Sequence variants of a minibinder against a Prochlorococcus putative transcriptional regulator

The target is a putative transcriptional regulator from Prochlorococcus.

Target sequence: MQPKSQSNSFPLPPSAEPQRLSPAEQSVVTLLLEGLSNKAIAQRLILSPRTVESHISHALAKTGCQSRLELTLWLIANYQPEAPTSVVTLPGLPA

Starting binder sequence: GIPALMVEIDRAMRLAAGDPEKGRQARDVKMIFDMLMPNSHNPDLRFEYYRDMLALLQKILNQ

Computed backbone of the complex, before any changes:
């Protein structure tokens, strides 16, 4: 009998309670879901690539992840952004 | 390079499949990895994803 939910049983170990990502960090890591490079994220958000790297580093520290792939996997499994339909997938173009 | 990482990833996936819990974890990681790879256009980012995938699988195997 398995009474617990497994939403946080993704293969990545949590280091501590998840901390909230800042709005800047949320914007950056959400774009990781699209597979964008740091440079492409920087262009999209009108930031420097160093600033993007800093946001990713802070997000890694807050979530206990050790890499951008881990962070991306963690986000999909655990994080619920304020507008999931508008944040995760935004095709933007009518057919 | 990436071909060598792909070989090691396949090997790690087969090793994980020998344990039901590790096999499930490995498949979850691979499913997400496969979702991200078609959108990755930067060769350095693709290499990072493959490298990180192998590292995650090794963590699963070492549990």
């Amino acid at each position: 009998m398995q009474p617990k939910s497994q939403s946080n049983s993704f293969p990545l170990p949590p280091s501590a309670e998840p901390q909230r990502l800042s709005p800047a960090e949320q914007s950056v890591v959400t774009l990781l879901l699209e597979g964008l490079s740091n440079k492409a994220i920087a262009q999209r958000l009108i930031l420097s690539p160093r600033t993007v790297e800093s946001h990713i580093s802070h997000a890694l520290a807050k979530t206990g992840c050790q890499s951008r792939l881990e962070l991306t996997l963690w986000l999909i499994a655990n994080y619920q952004p304020e507008a999931p339909t508008s944040v995760v997938t935004l095709p933007g173009l009518p057919a | 390079g990436i071909p060598a990482l792909m070989v090691e990833i396949d090997r790690a996936m087969r090793l994980a499949a020998g344990d039901p819990e590790k096999g499930r974890q490995a498949r979850d990681v691979k499913m997400i990895f496969d979702m991200l790879m078609p959108n990755s256009h930067n060769p350095d980012l693709r290499f990072e994803y493959y490298r990180d995938m192998l590292a995650l699988l090794q963590k699963i195997l070492n549990q």

Every statement about binding rests on a computed assessment of a modelled interface, so neither structures nor outcomes are measured.

Changing binder Tyr49 to Trp lowers predicted affinity. In the starting binder, this helix 3 tyrosine rests against target Leu69. The variant cannot be placed reliably on the target, so its contacts are unknown, although the larger indole may fit poorly where the phenol ring sits. The starting binder remains the parent sequence.

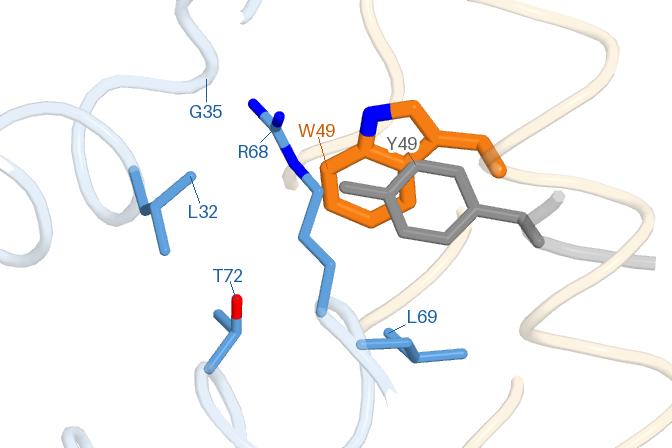
Binder Tyr49 to Trp, with the old side chain in gray, the new one in orange, and target residues including Arg68, Leu69 and Thr72 in blue. The close-ups each come from a single predicted structure, whose polar contacts are dashed; the text goes by what most predictions agree on, which may be fewer bonds.

A variant combining Glu48 to Asp, Asp52 to Glu and Leu56 to His in binder helix 3 gives a predicted loss. In the parent sequence, Glu48 grazes target Arg68, Asp52 lies against target Ser67 and Leu69, and Leu56 meets target Leu12, Leu69 and Glu70. No dependable binding mode emerges for the variant, which is dropped. Histidine may be too polar for the neighboring target leucines, but its effect cannot be separated from the others.

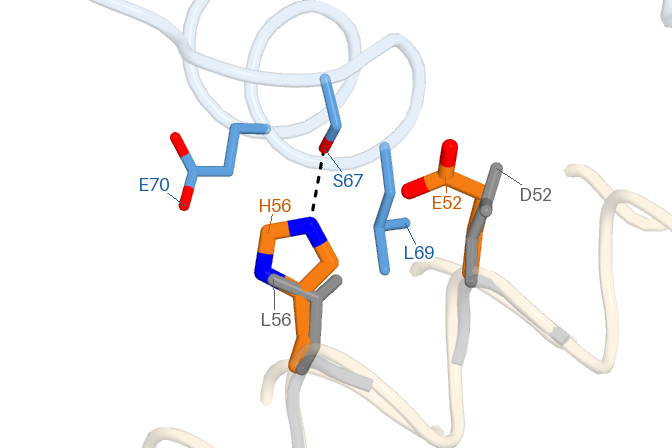
Binder Leu56 to His and Asp52 to Glu near target Ser67, Leu69 and Glu70, with the old binder laid onto the new pose.

With Gln25 to Arg in binder helix 2, predicted affinity stays about the same. Glutamine contacts target Pro11, whereas the variant's placement is too uncertain to assign arginine a partner. The longer, charged side chain shows no advantage and is not kept.

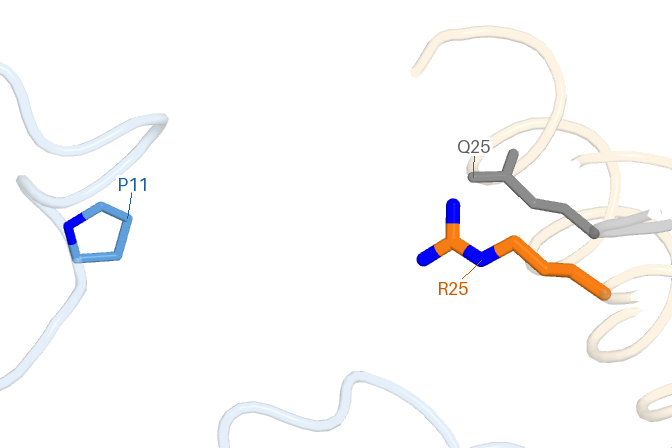
Binder Gln25 to Arg beside target Pro11.

Ser40 to Val, in the loop between binder helices 2 and 3, produces a large predicted gain. Serine only brushes target Gly35, while valine packs against it. Glycine leaves its backbone exposed, and a branched nonpolar side chain plausibly covers that surface better than a small hydroxyl. Elsewhere, binder Phe33 gains contact with target Leu69 and binder Tyr49 forms a hydrogen bond to target Arg68, while binder Leu36 leaves target Thr72. This variant becomes the parent sequence.

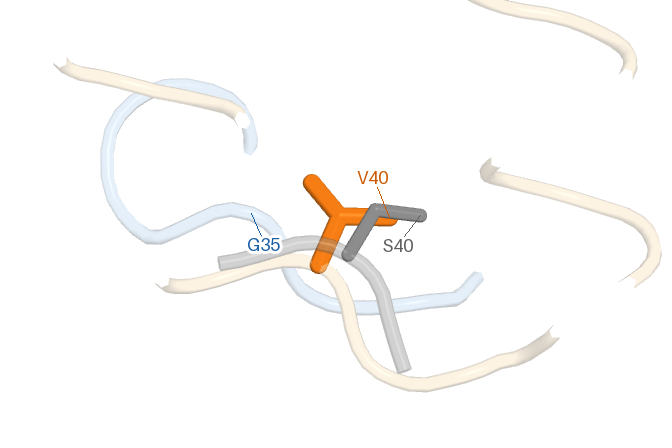
Binder Ser40 to Val beside target Gly35.

When Asn39, at the end of binder helix 2, changes to Lys, predicted affinity rises. Asparagine makes only glancing contact with target Leu33, Glu34 and Gly35. Lysine donates a hydrogen bond to the Leu33 backbone and lies along Glu34, probably helped by its reach and by a positive charge near that acidic residue. The gain comes despite the loss of the bond from binder Tyr49 to target Arg68 and of the contact between binder Asp52 and target Leu69. Lys39 joins Val40 in the parent sequence.

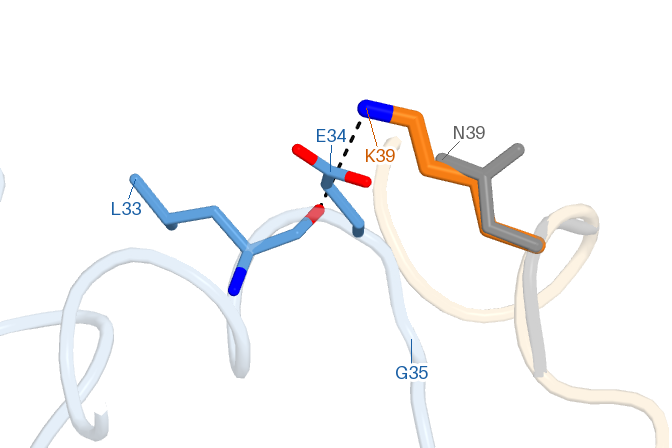
Binder Asn39 to Lys near target Leu33, Glu34 and Gly35, with the old binder superimposed on the new pose.

Lys59 to Arg in binder helix 3 leaves predicted affinity essentially level. Lysine forms a hydrogen bond to target Gln66 and a salt bridge with target Glu70. In a shifted pose, arginine keeps the salt bridge but simply rests against Gln66. Either positive side chain appears able to serve here, and Lys59 stays.

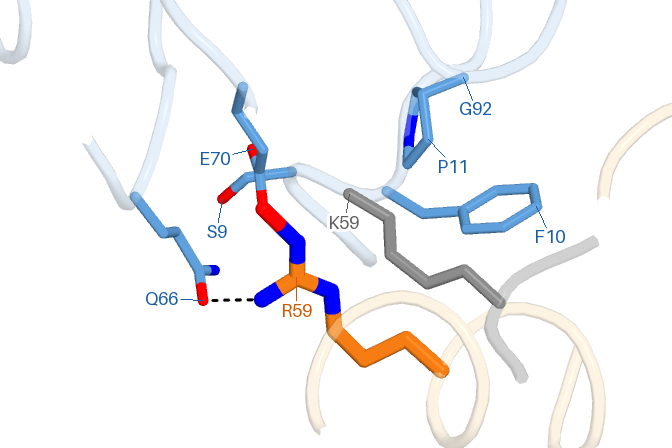
Binder Lys59 to Arg among target residues including Phe10, Gln66 and Glu70.

On changing binder Leu45 to Pro, predicted affinity falls sharply. Leucine, early in helix 3, packs against target Ser37 and Arg68, and the variant has no reliable docked arrangement. Proline offers less reach and lacks a backbone amide hydrogen, so it may both remove packing and distort the helix. Leu45 is retained.

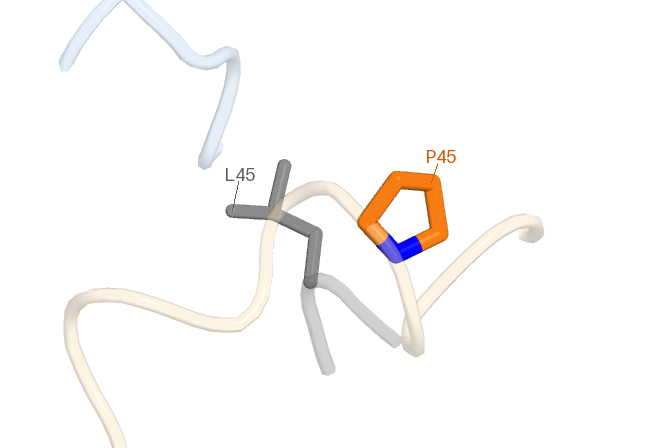
Binder Leu45 to Pro, with the old binder laid onto the new pose and no target residue close enough to draw.

Asp28 to Glu in binder helix 2 makes little difference to predicted affinity. The extra methylene turns a marginal touch on target Leu90 into a packing contact. That contact, near the end of the target chain, seems to add little, and the parent sequence keeps Asp28.

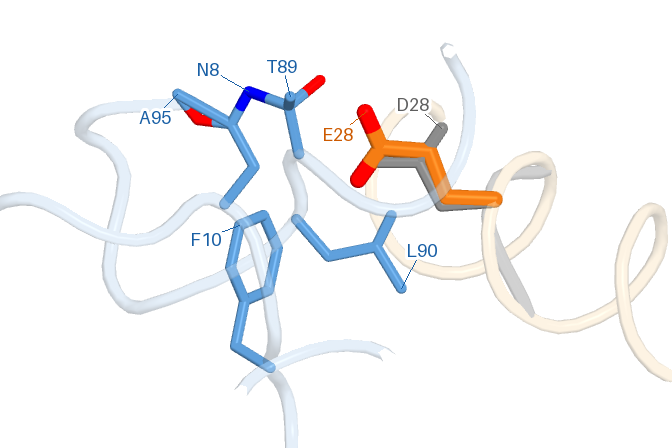
Binder Asp28 to Glu near target Phe10, Thr89 and Leu90, with the old binder overlaid on the new pose.

Changing binder Lys39 to Arg brings neither a clear predicted gain nor a loss. Arginine reproduces the hydrogen bond to the target Leu33 backbone and the packing against target Glu34, and binder Val29 picks up a contact with target Pro11. The shared contacts suggest that a long, positive donor matters more than the exact end group. Lys39 remains in place.

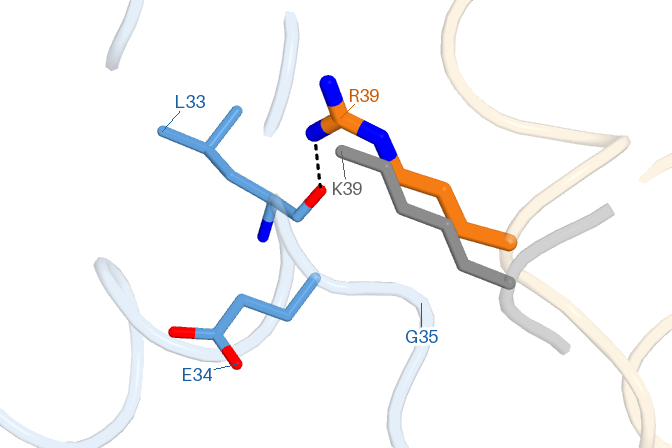
Binder Lys39 to Arg beside target Leu33, Glu34 and Gly35.

Together, Arg24 to Asn, Phe33 to Tyr and Lys39 to Glu in binder helix 2 cause a large predicted loss. Beforehand, Arg24 just reaches target Thr89, Phe33 contacts target Leu69, and Lys39 engages target Leu33 and Glu34. The variant cannot be positioned with confidence and is set aside. Glutamate cannot donate the hydrogen bond to the backbone and may repel Glu34, while tyrosine adds a hydroxyl at a nonpolar contact. Either could contribute, but neither is tested alone.

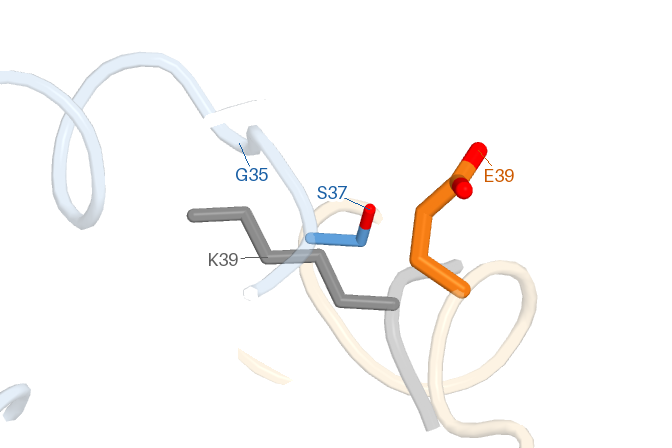
Binder Lys39 to Glu near target Gly35 and Ser37, with the old binder laid onto the new pose.

For the binder carrying Lys39 to Tyr, Leu56 to Arg and Lys59 to His, predicted affinity falls steeply. In the parent sequence, Lys39 bonds to the target Leu33 backbone, Leu56 lies against target Glu70, and Lys59 pairs with target Gln66 and Glu70. The new model is too uncertain to show what replaces these interactions. Removing both lysines may weaken charge pairing with the target, although the arginine could also be responsible. None of the changes is kept.

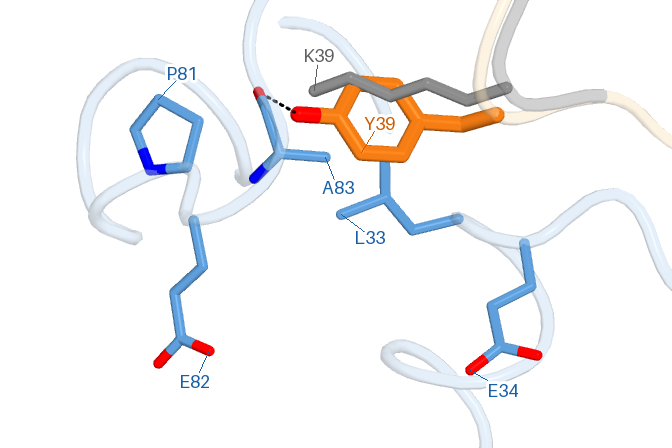
Binder Lys39 to Tyr near target Leu33, Glu34 and Glu82, with the old binder superimposed on the new pose.

Leu36 to Val in binder helix 2, combined with Asp52 to Leu and Leu56 to Tyr in helix 3, greatly lowers predicted affinity. The original residues contact target Leu33, Ser67 and Glu70, respectively, and the variant yields no trustworthy pose. Shorter reach at binder position 36, lost polarity at 52 and added bulk at 56 are all possible causes. The parent sequence stands.

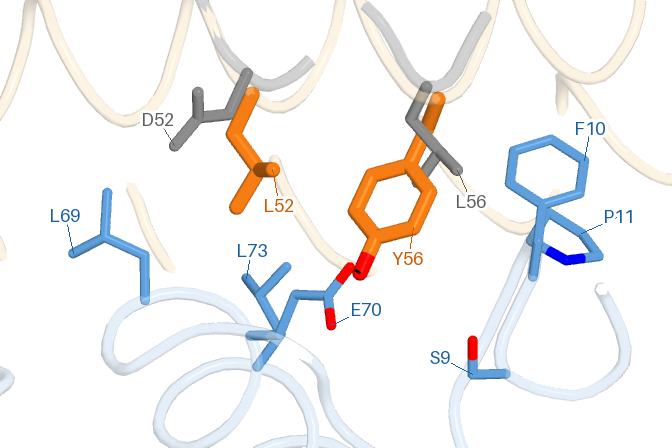
Binder Leu56 to Tyr and Asp52 to Leu near target Phe10, Leu69, Glu70 and Leu73, with the old binder overlaid on the new pose.

Binder changes Arg24 to Glu, Gln25 to His and Leu45 to Met result in a large predicted loss. The pose shifts, and Glu24 loses the faint contact that arginine makes with target Thr89. His25 rests on target Pro91, as glutamine does in the parent sequence. Met45 keeps target Ser37 but exchanges target Arg68 for target Leu36. Losing the Arg68 packing may matter, though these modest differences do not clearly explain so large a drop. The variant is not carried forward.

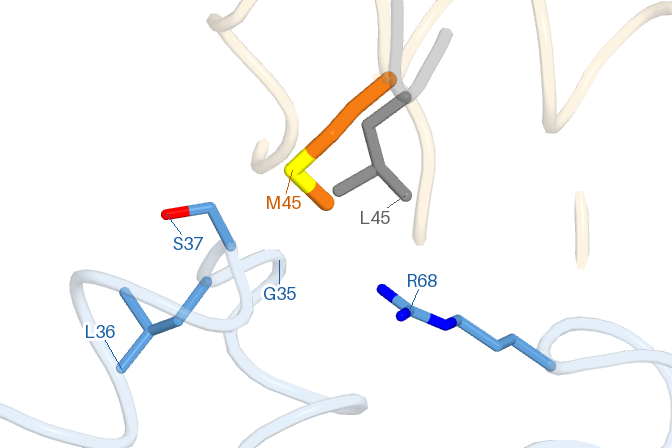
Binder Leu45 to Met beside target Gly35, Leu36, Ser37 and Arg68.

With Ile32 to Arg in binder helix 2, Asn42 to Asp in the loop and Asp52 to Glu in helix 3, predicted affinity rises. Arg32 keeps isoleucine's contacts with target Leu73 and Ile76 and extends to target Phe10 and Ala77, presumably using its long aliphatic stem. Asp42 settles against target Ser37, where asparagine has no steady partner. Glu52 retains target Ser67, adds packing against target Leu69 and accepts a hydrogen bond from its backbone, which the shorter aspartate may struggle to reach.

The pose also shifts. Binder Tyr49 regains its bond to target Arg68, binder Leu36 moves from target Leu33 to Thr72, and binder Val29 leaves target Leu73. No single change can take the credit, particularly as Glu52 also appears in an earlier variant with a predicted loss. All three enter the parent sequence.

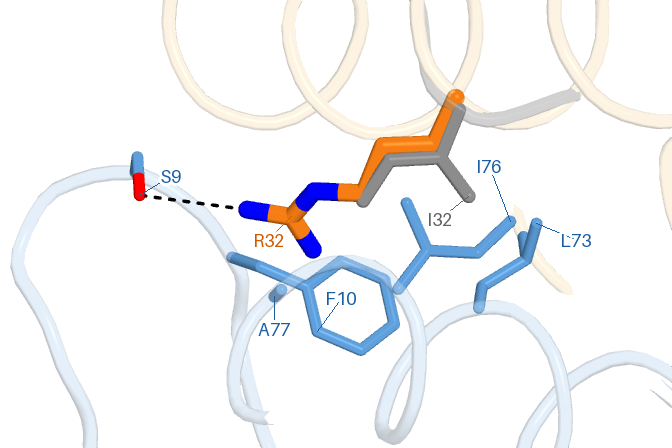
Binder Ile32 to Arg near target Phe10, Leu73, Ile76 and Ala77, with the old binder laid onto the new pose.

Binder Glu52 to His, made alone, sharply reduces predicted affinity. Histidine still lies against target Ser67 and Leu69, but the hydrogen bond to the Leu69 backbone disappears. Filling the space thus appears insufficient, and the site probably favors a carboxylate that can accept a bond from the backbone amide. Glu52 is retained.

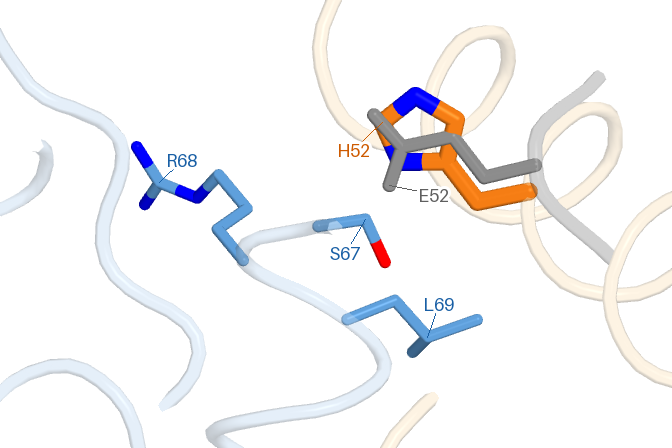
Binder Glu52 to His beside target Ser67, Arg68 and Leu69.

Combining binder Phe33 to Ala, Leu45 to His and Tyr49 to Met leads to a large predicted loss. Ala33 gives up target Leu69 and only skims target Leu73. His45 keeps target Ser37 and packs against target Leu36, bonding to its backbone, but leaves target Arg68. Met49 still touches Arg68, without tyrosine's hydrogen bond or its Leu69 contact. Binder Asp42 and Met53 also lose target Ser37 and Leu69, respectively. Uncovering Leu69 is a plausible collective cause, and the parent sequence is unchanged.

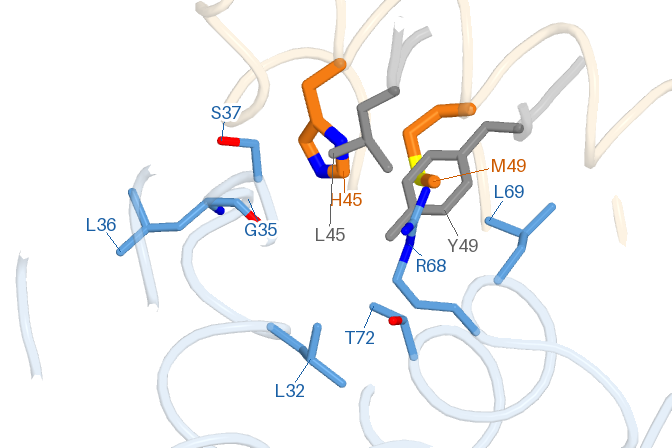
Binder Leu45 to His and Tyr49 to Met among target residues including Leu36, Ser37, Arg68 and Leu69.

When the binder carries Val40 to Thr, Tyr49 to Leu and Ile60 to Arg, predicted affinity falls. Threonine resembles valine in shape but is more polar, and it makes only slight contact with target Gly35. Leu49 keeps target Leu69 while losing both the packing and the hydrogen bond with target Arg68. Position 60 in helix 3 has no steady target contact with either residue, although the salt bridge from neighboring Lys59 to target Glu70 is lost. Any of these differences may contribute, and the changes are not adopted.

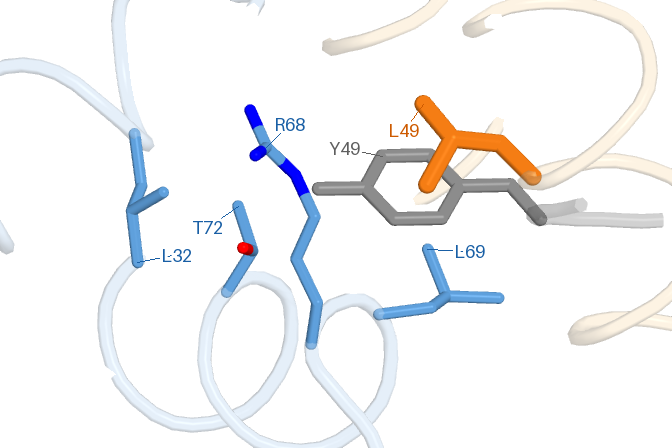
Binder Tyr49 to Leu beside target Leu32, Arg68, Leu69 and Thr72.

The best design overall carries Ile32 to Arg, Asn39 to Lys, Ser40 to Val, Asn42 to Asp and Asp52 to Glu. Its predicted affinity is far above that of the starting binder, and its interface is modelled with confidence.

Final binder sequence: GIPALMVEIDRAMRLAAGDPEKGRQARDVKMRFDMLMPKVHDPDLRFEYYREMLALLQKILNQ

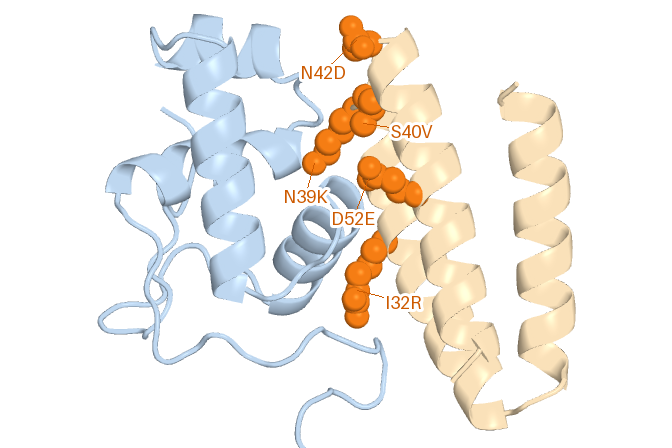
The whole final complex, with the target in pale blue, the binder in pale orange and side chains that differ from the start as orange spheres.

Against this target, the predictions favor a binder that covers nonpolar surface while bonding to exposed backbone. Single changes give the clearest support for a small nonpolar valine at binder position 40 against target Gly35, lysine or arginine at 39 beside target Leu33 and Glu34, and glutamate at 52 for the target Leu69 backbone. Either lysine or arginine at 59 pairs with target Glu70. The modelled contacts and combined changes further suggest keeping binder Phe33, Tyr49 and Met53 around target Leu69, with Leu45 and Tyr49 holding target Arg68. Binder Arg32 across target Phe10, Leu73, Ile76 and Ala77, and binder Asp42 against target Ser37, are favored only as part of a group.

The predictions disfavor proline at binder position 45, tryptophan at 49 and histidine at 52. They also weigh against combinations that remove the positive charge at 39, strip packing from target Leu69 or give up contact with target Arg68.